Interviewer: An exposed phenylalanine stands out at this site on a Paenibacillus carboxymuconolactone decarboxylase family protein.

The target is: METRFIMGKVFPKGYAAVGNLYKVATESSIEMTLQELMYIRASQINKCAFCIDGHTKKARAYGETEQRIYALSAWEDSNLFTEKEKAALALTESITLINKEQLPDSVYREVEKHFSQEEIAELIMAAIMINTFNRVAIATRLIP

The starting binder, an 80-residue miniprotein, is: QFETKEELKEYIYERLEEIEEEIEEIKEEAKENGESKNFYYQEIEEQMFDVLDLWFEVDDDVIEEYIKSLYDILYEVKKQ

How do they meet?

Designer: Binder helices 2 and 3 face that residue, target Phe50, and a mostly helical surface around it. Nothing here has been made or assayed; structures and outcomes alike are computed.

Interviewer: Evaluate Y75Q+K78Y against the starting design, our incumbent. In helix 3, Tyr75 touches target Thr3 and Ile6; Lys78 touches target Leu142 and Ile143.

Designer: It is predicted to underperform. Tyr78 reaches target Phe50 but leaves Leu142, and Gln75 loses the hydrogen bond to target Thr3. Either loss could matter.

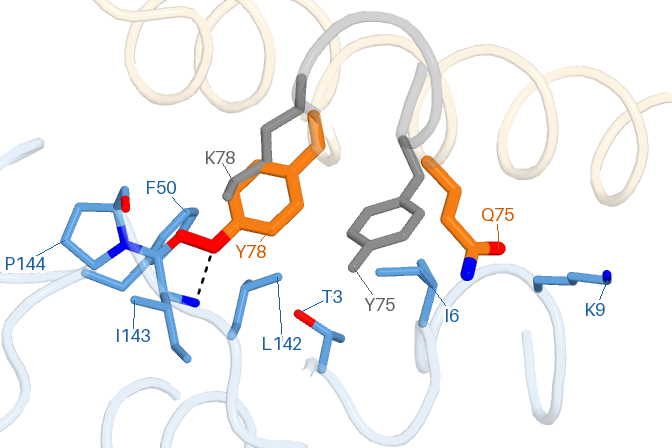
Y75Q+K78Y near target Thr3, Ile6 and Leu142, with old side chains gray, new ones orange and target residues blue. In every panel, a dashed line is a polar contact in that particular model; the description keeps to bonds found in a majority of the models.

Interviewer: Would E45Q+F49Q strengthen the grip? In helix 2, Glu45 hydrogen-bonds to target Tyr15, while Phe49 lies against target Tyr15, Gly19, Tyr22 and Phe133.

Designer: No, predicted binding weakens sharply, with no reliable placement. An amide probably suits that aromatic patch poorly, though either swap may be responsible.

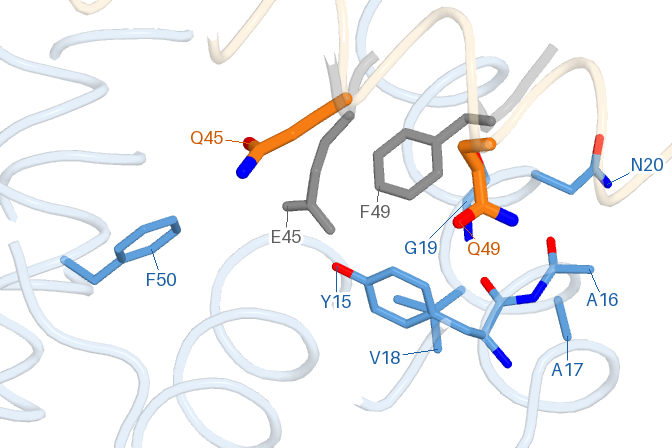
E45Q+F49Q, overlaid on the incumbent's pose, near target Tyr15 and Gly19.

Interviewer: Consider F39Y+Q42M. Phe39 rests on target Lys57; Gln42 touches target Phe50 and hydrogen-bonds to its backbone. Does binding rise, fall or hold?

Designer: It holds, in the prediction. Tyr39 keeps its contact, while Met42 trades the hydrogen bond for packing that extends to target Gly54 and His55, perhaps an even exchange.

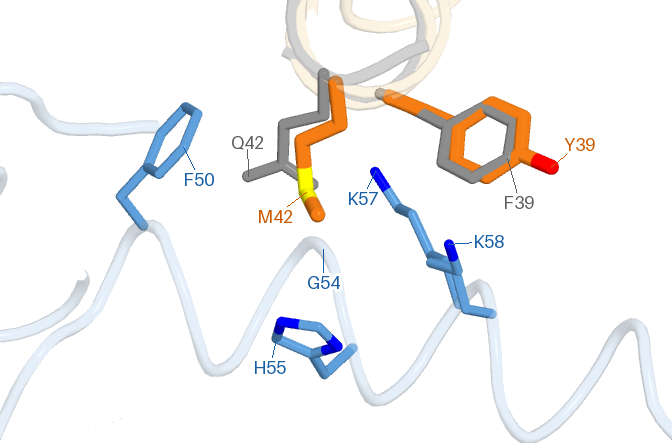
F39Y+Q42M beside target Phe50, Gly54, His55 and Lys57.

Interviewer: How does Q47H+D50E compare? Binder Gln47 has no stable partner, and binder Asp50 forms a salt bridge with target Lys23.

Designer: It probably matches the incumbent. Neither new residue holds a contact, so that bridge looks dispensable, perhaps because binder Asp53 also pairs with the lysine.

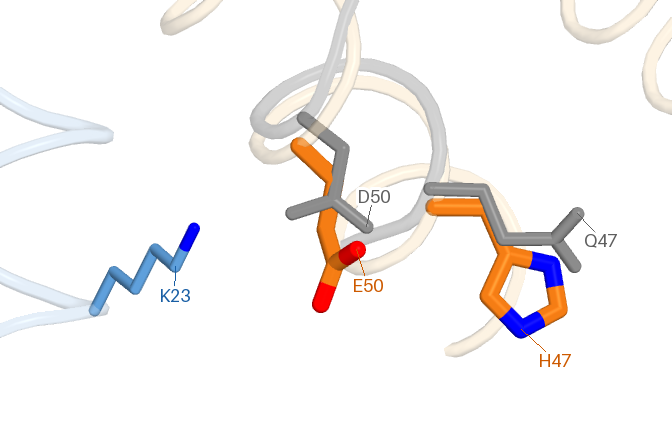
Q47H+D50E near target Lys23.

Interviewer: Would Q42Y, replacing the glutamine on target Phe50, tighten the hold?

Designer: No, modelled binding stays roughly level. Tyr42 touches target Phe50 and Gly54 and hydrogen-bonds to target Asp53, but binder Ser36 and Asn38 lose hydrogen bonds, possibly cancelling the gain.

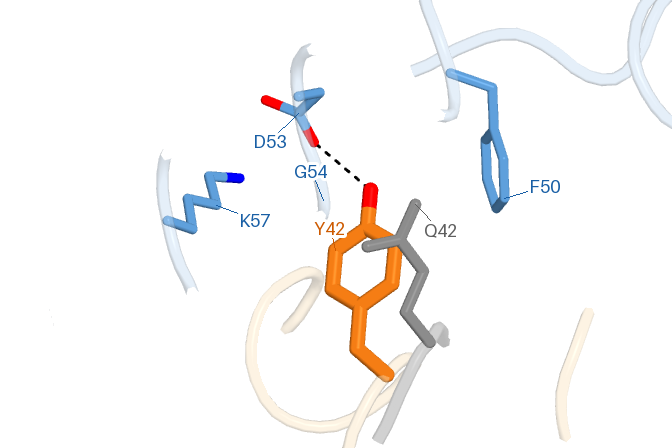
Q42Y beside target Phe50, Asp53 and Gly54.

Interviewer: Consider F49Y+Y75M, changing the rings on target Tyr15 and Thr3, respectively. What happens to binding?

Designer: Predicted binding drops steeply, and the pose becomes uncertain. The added hydroxyl may fit badly in a nonpolar spot, but Met75 also gives up a ring.

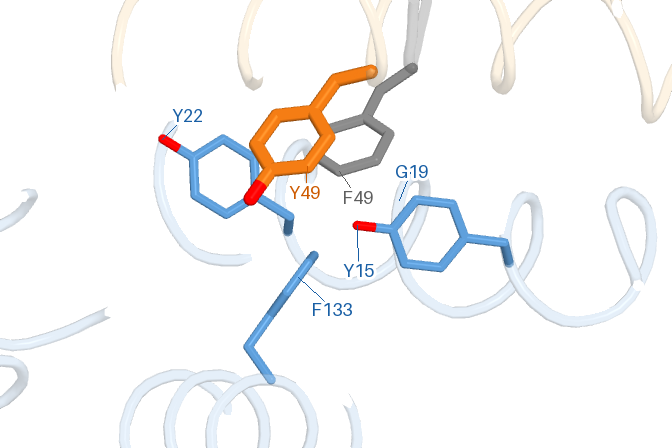
F49Y, overlaid on the incumbent's pose, among target Tyr15, Gly19, Tyr22 and Phe133.

Interviewer: Evaluate E45F+E46S+K68D. Glu45 bonds to target Tyr15, Glu46 to target Tyr22 and Lys58, and Lys68 lies on target Lys9 and Pro12.

Designer: It is expected to fall far below the incumbent, without a dependable pose. Removing both glutamates plausibly strips out polar anchors, though the three swaps can't be separated.

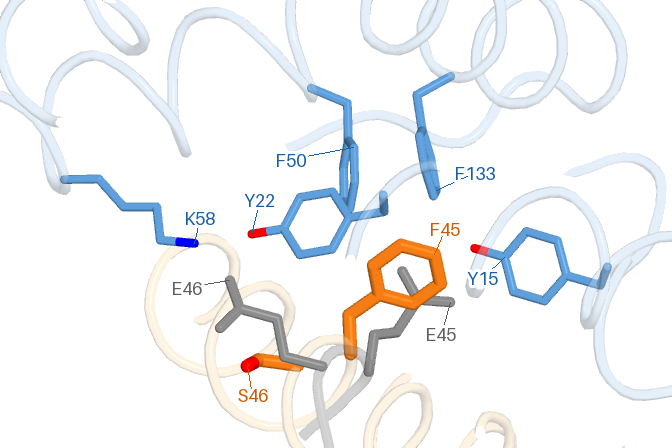
E45F+E46S, overlaid on the incumbent's pose, near target Tyr15, Tyr22 and Lys58.

Interviewer: Would Y41R+E45K improve the grip? Tyr41 covers target Phe50 and Leu142, next to Glu45 on target Tyr15.

Designer: No, the predicted grip is much weaker, and no clear arrangement emerges. Two new positive charges may be unwelcome on this hydrophobic patch.

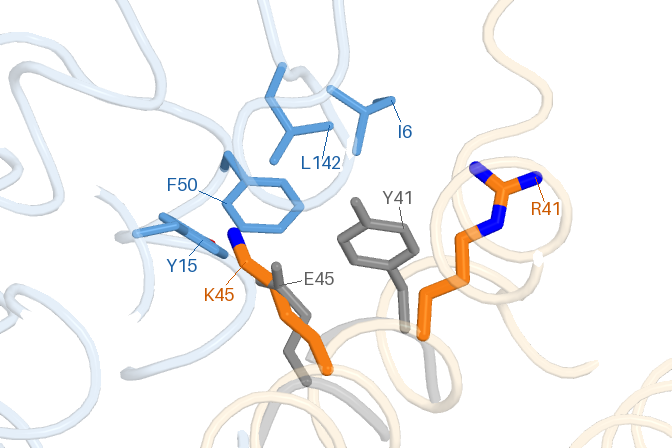
Y41R+E45K, overlaid on the incumbent's pose, near target Tyr15, Phe50 and Leu142.

Interviewer: Consider K68V+K78R. These lysines touch target Lys9 and Pro12, and Leu142 and Ile143, respectively. Which way does binding go?

Designer: Down, by the prediction. The pose is too uncertain for contacts to explain why.

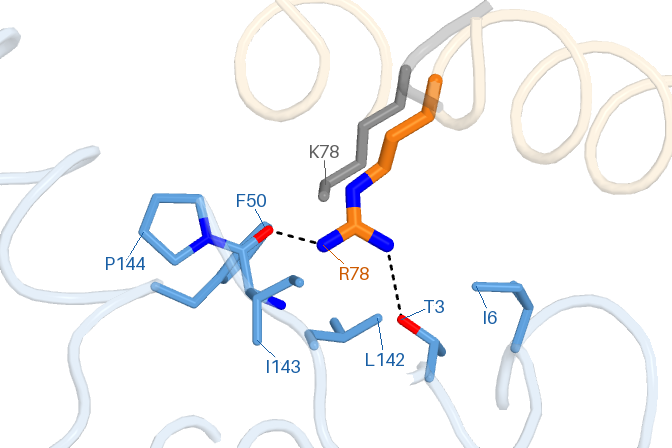
K78R near target Phe50, Leu142 and Ile143.

Interviewer: Evaluate F49H alone, at the ring nestled between target Tyr15 and Tyr22.

Designer: It probably underperforms by a wide margin, with no trustworthy pose. This mutant isolates the position, and suggests that a ring is not enough: it should be nonpolar.

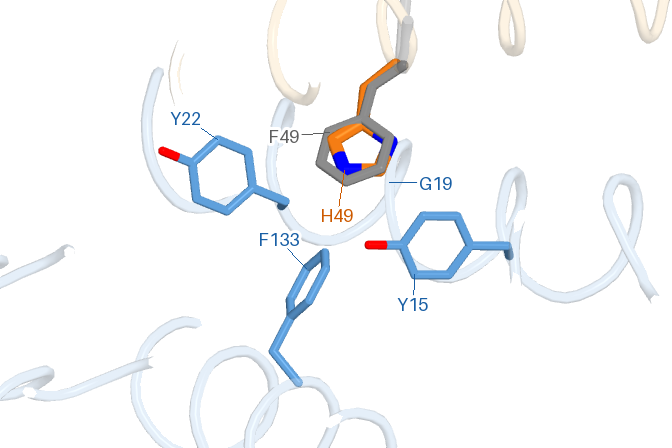
F49H among target Tyr15, Gly19, Tyr22 and Phe133.

Interviewer: Would E46A+F49L+Y75F strengthen binding? Glu46 and Phe49 both touch target Tyr22, and Tyr75 hydrogen-bonds to target Thr3.

Designer: No, computed binding weakens, though a pose survives. Leu49 keeps target Tyr15, Gly19 and Phe133, consistent with a nonpolar preference. But Ala46 makes no lasting contact and Phe75 lacks the hydrogen bond, so the blame is unassigned.

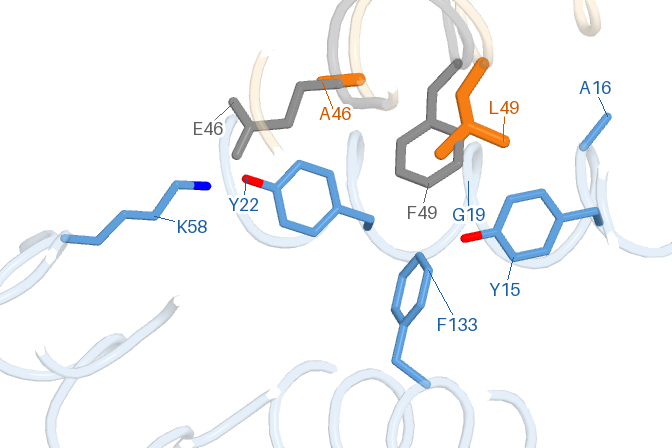
E46A+F49L near target Tyr15, Tyr22, Lys58 and Phe133.

Interviewer: Consider Q42M+F56D. Gln42 sits on target Phe50, while Phe56 only grazes target Lys13 and Ala16. Up, down or level?

Designer: Predicted binding rises, making this the incumbent. Met42 again spans target Phe50, Gly54 and His55. Asp56 just brushes target Lys13, but an acid may suit that neighbor better than an underused ring. Neither swap is isolated.

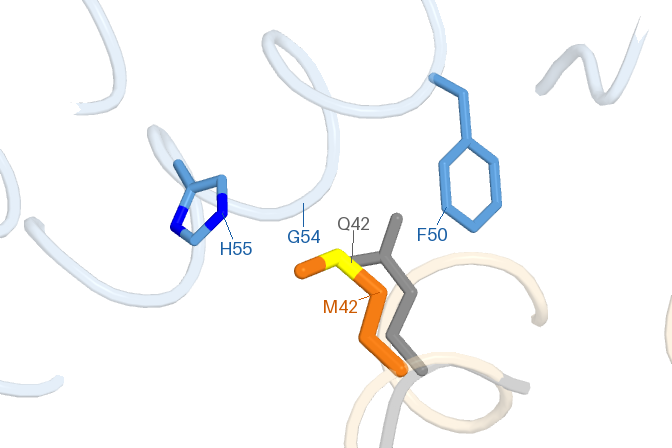
Q42M against target Phe50, Gly54 and His55.

Interviewer: Evaluate S36N+M42Q. Ser36 now hydrogen-bonds to target Asp53 and Lys57, and Met42 has the packing you describe.

Designer: It is predicted to match the incumbent, which stays. Asn36 has no regular partner and Gln42 touches only target Phe50. That hints that Asp56 matters more than Met42, without proving it.

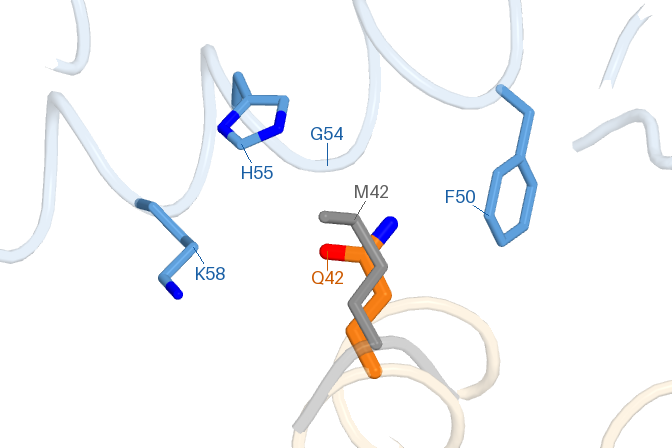
M42Q near target Phe50, Gly54 and His55.

Interviewer: Would N38V strengthen the grip? Asn38 touches target Phe50, Asp53 and Pro144, hydrogen-bonding to the first two.

Designer: Yes, predicted binding strengthens, and Val38 carries forward. It keeps all three neighbors without the hydrogen bonds. Burying a small hydrophobe there probably pays better than burying an amide that must shed water.

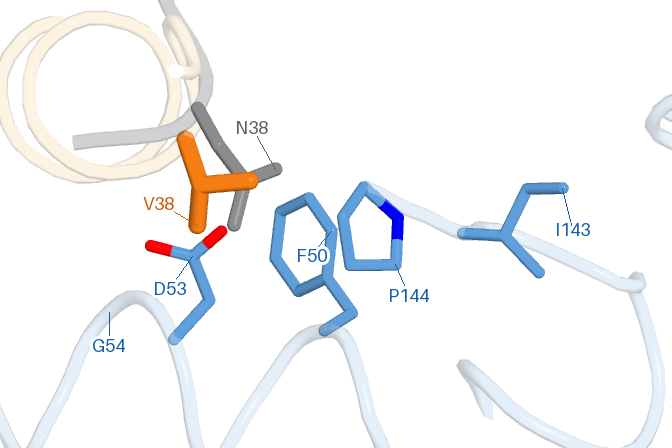
N38V beside target Phe50, Asp53 and Pro144.

Interviewer: Consider Y71W. Tyr71 in helix 3 lies over target Ile6, Gly8 and Lys9. Does binding change?

Designer: It is preserved in the prediction, so the incumbent stands. Trp71 adds target Tyr15 and a hydrogen bond to the target Gly8 backbone, yet these bring no evident gain.

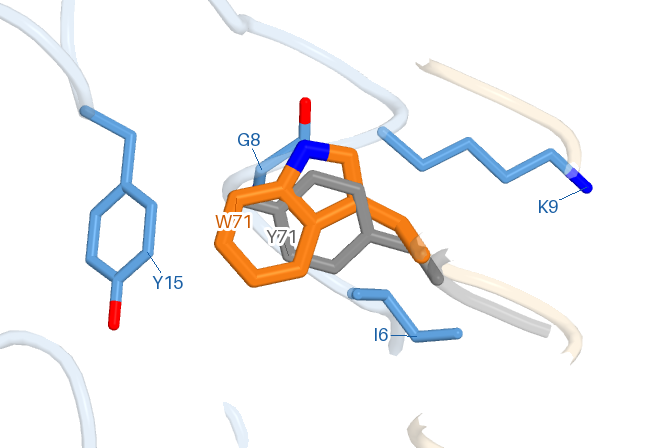
Y71W over target Ile6, Gly8, Lys9 and Tyr15.

Interviewer: Evaluate L52M+Y71W+K78L. Leu52 touches target Pro12, Tyr15 and Ala16; Tyr71 remains over target Gly8; Lys78 touches target Leu142 and bonds to the Ile143 backbone.

Designer: It probably outperforms the incumbent, and replaces it. Met52 contacts target Pro12 and Ala16, Trp71 target Gly8, Lys9 and Tyr15, and Leu78 target Phe50 and Leu142. Leucine plausibly suits that greasy corner. Since Trp71 alone changes little, the gain may come from the other swaps or the combination.

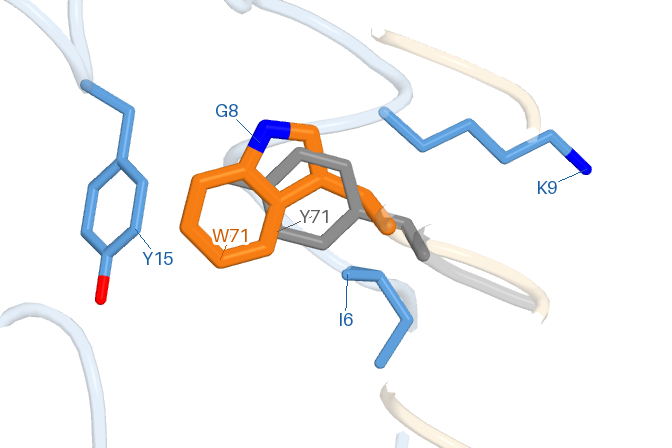
Y71W near target Ile6, Gly8, Lys9 and Tyr15.

Interviewer: Which design is best overall?

Designer: That one, carrying N38V+Q42M+L52M+F56D+Y71W+K78L. Its predicted binding is far better than the start's, with a confidently modelled interface in which Asp56 forms a salt bridge with target Lys13.

Its sequence is: QFETKEELKEYIYERLEEIEEEIEEIKEEAKENGESKVFYYMEIEEQMFDVMDLWDEVDDDVIEEYIKSLWDILYEVLKQ

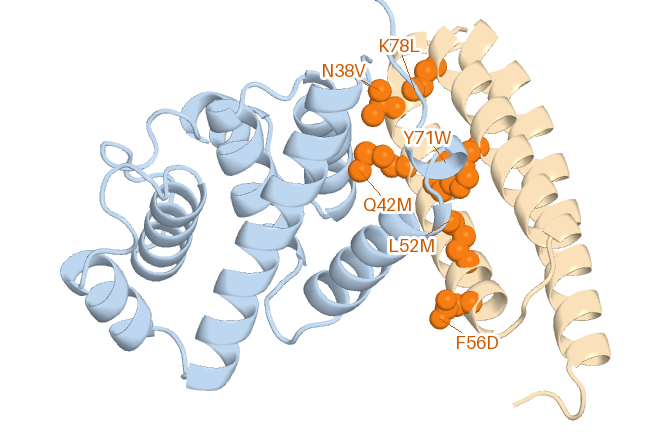
The final complex, target pale blue and binder pale orange, with changed side chains as orange spheres.

Interviewer: So what does this target want?

Designer: The predictions favor phenylalanine at binder position 49, against target Tyr15, Gly19 and Phe133, and hydrophobic cover around target Phe50 from Val38, Tyr41 and Leu78. Position 42 tolerates several side chains.

They also favor keeping binder Glu45, Glu46 and Tyr75, which hydrogen-bond to target Tyr15, Tyr22 and Thr3, though these change only alongside other swaps. Acids at binder 53, 56 and 72 complement target Lys23, Lys13 and Lys9. The predictions argue against polar side chains at binder 49 and paired positive charges at 41 and 45, and extra contacts do not always raise predicted affinity.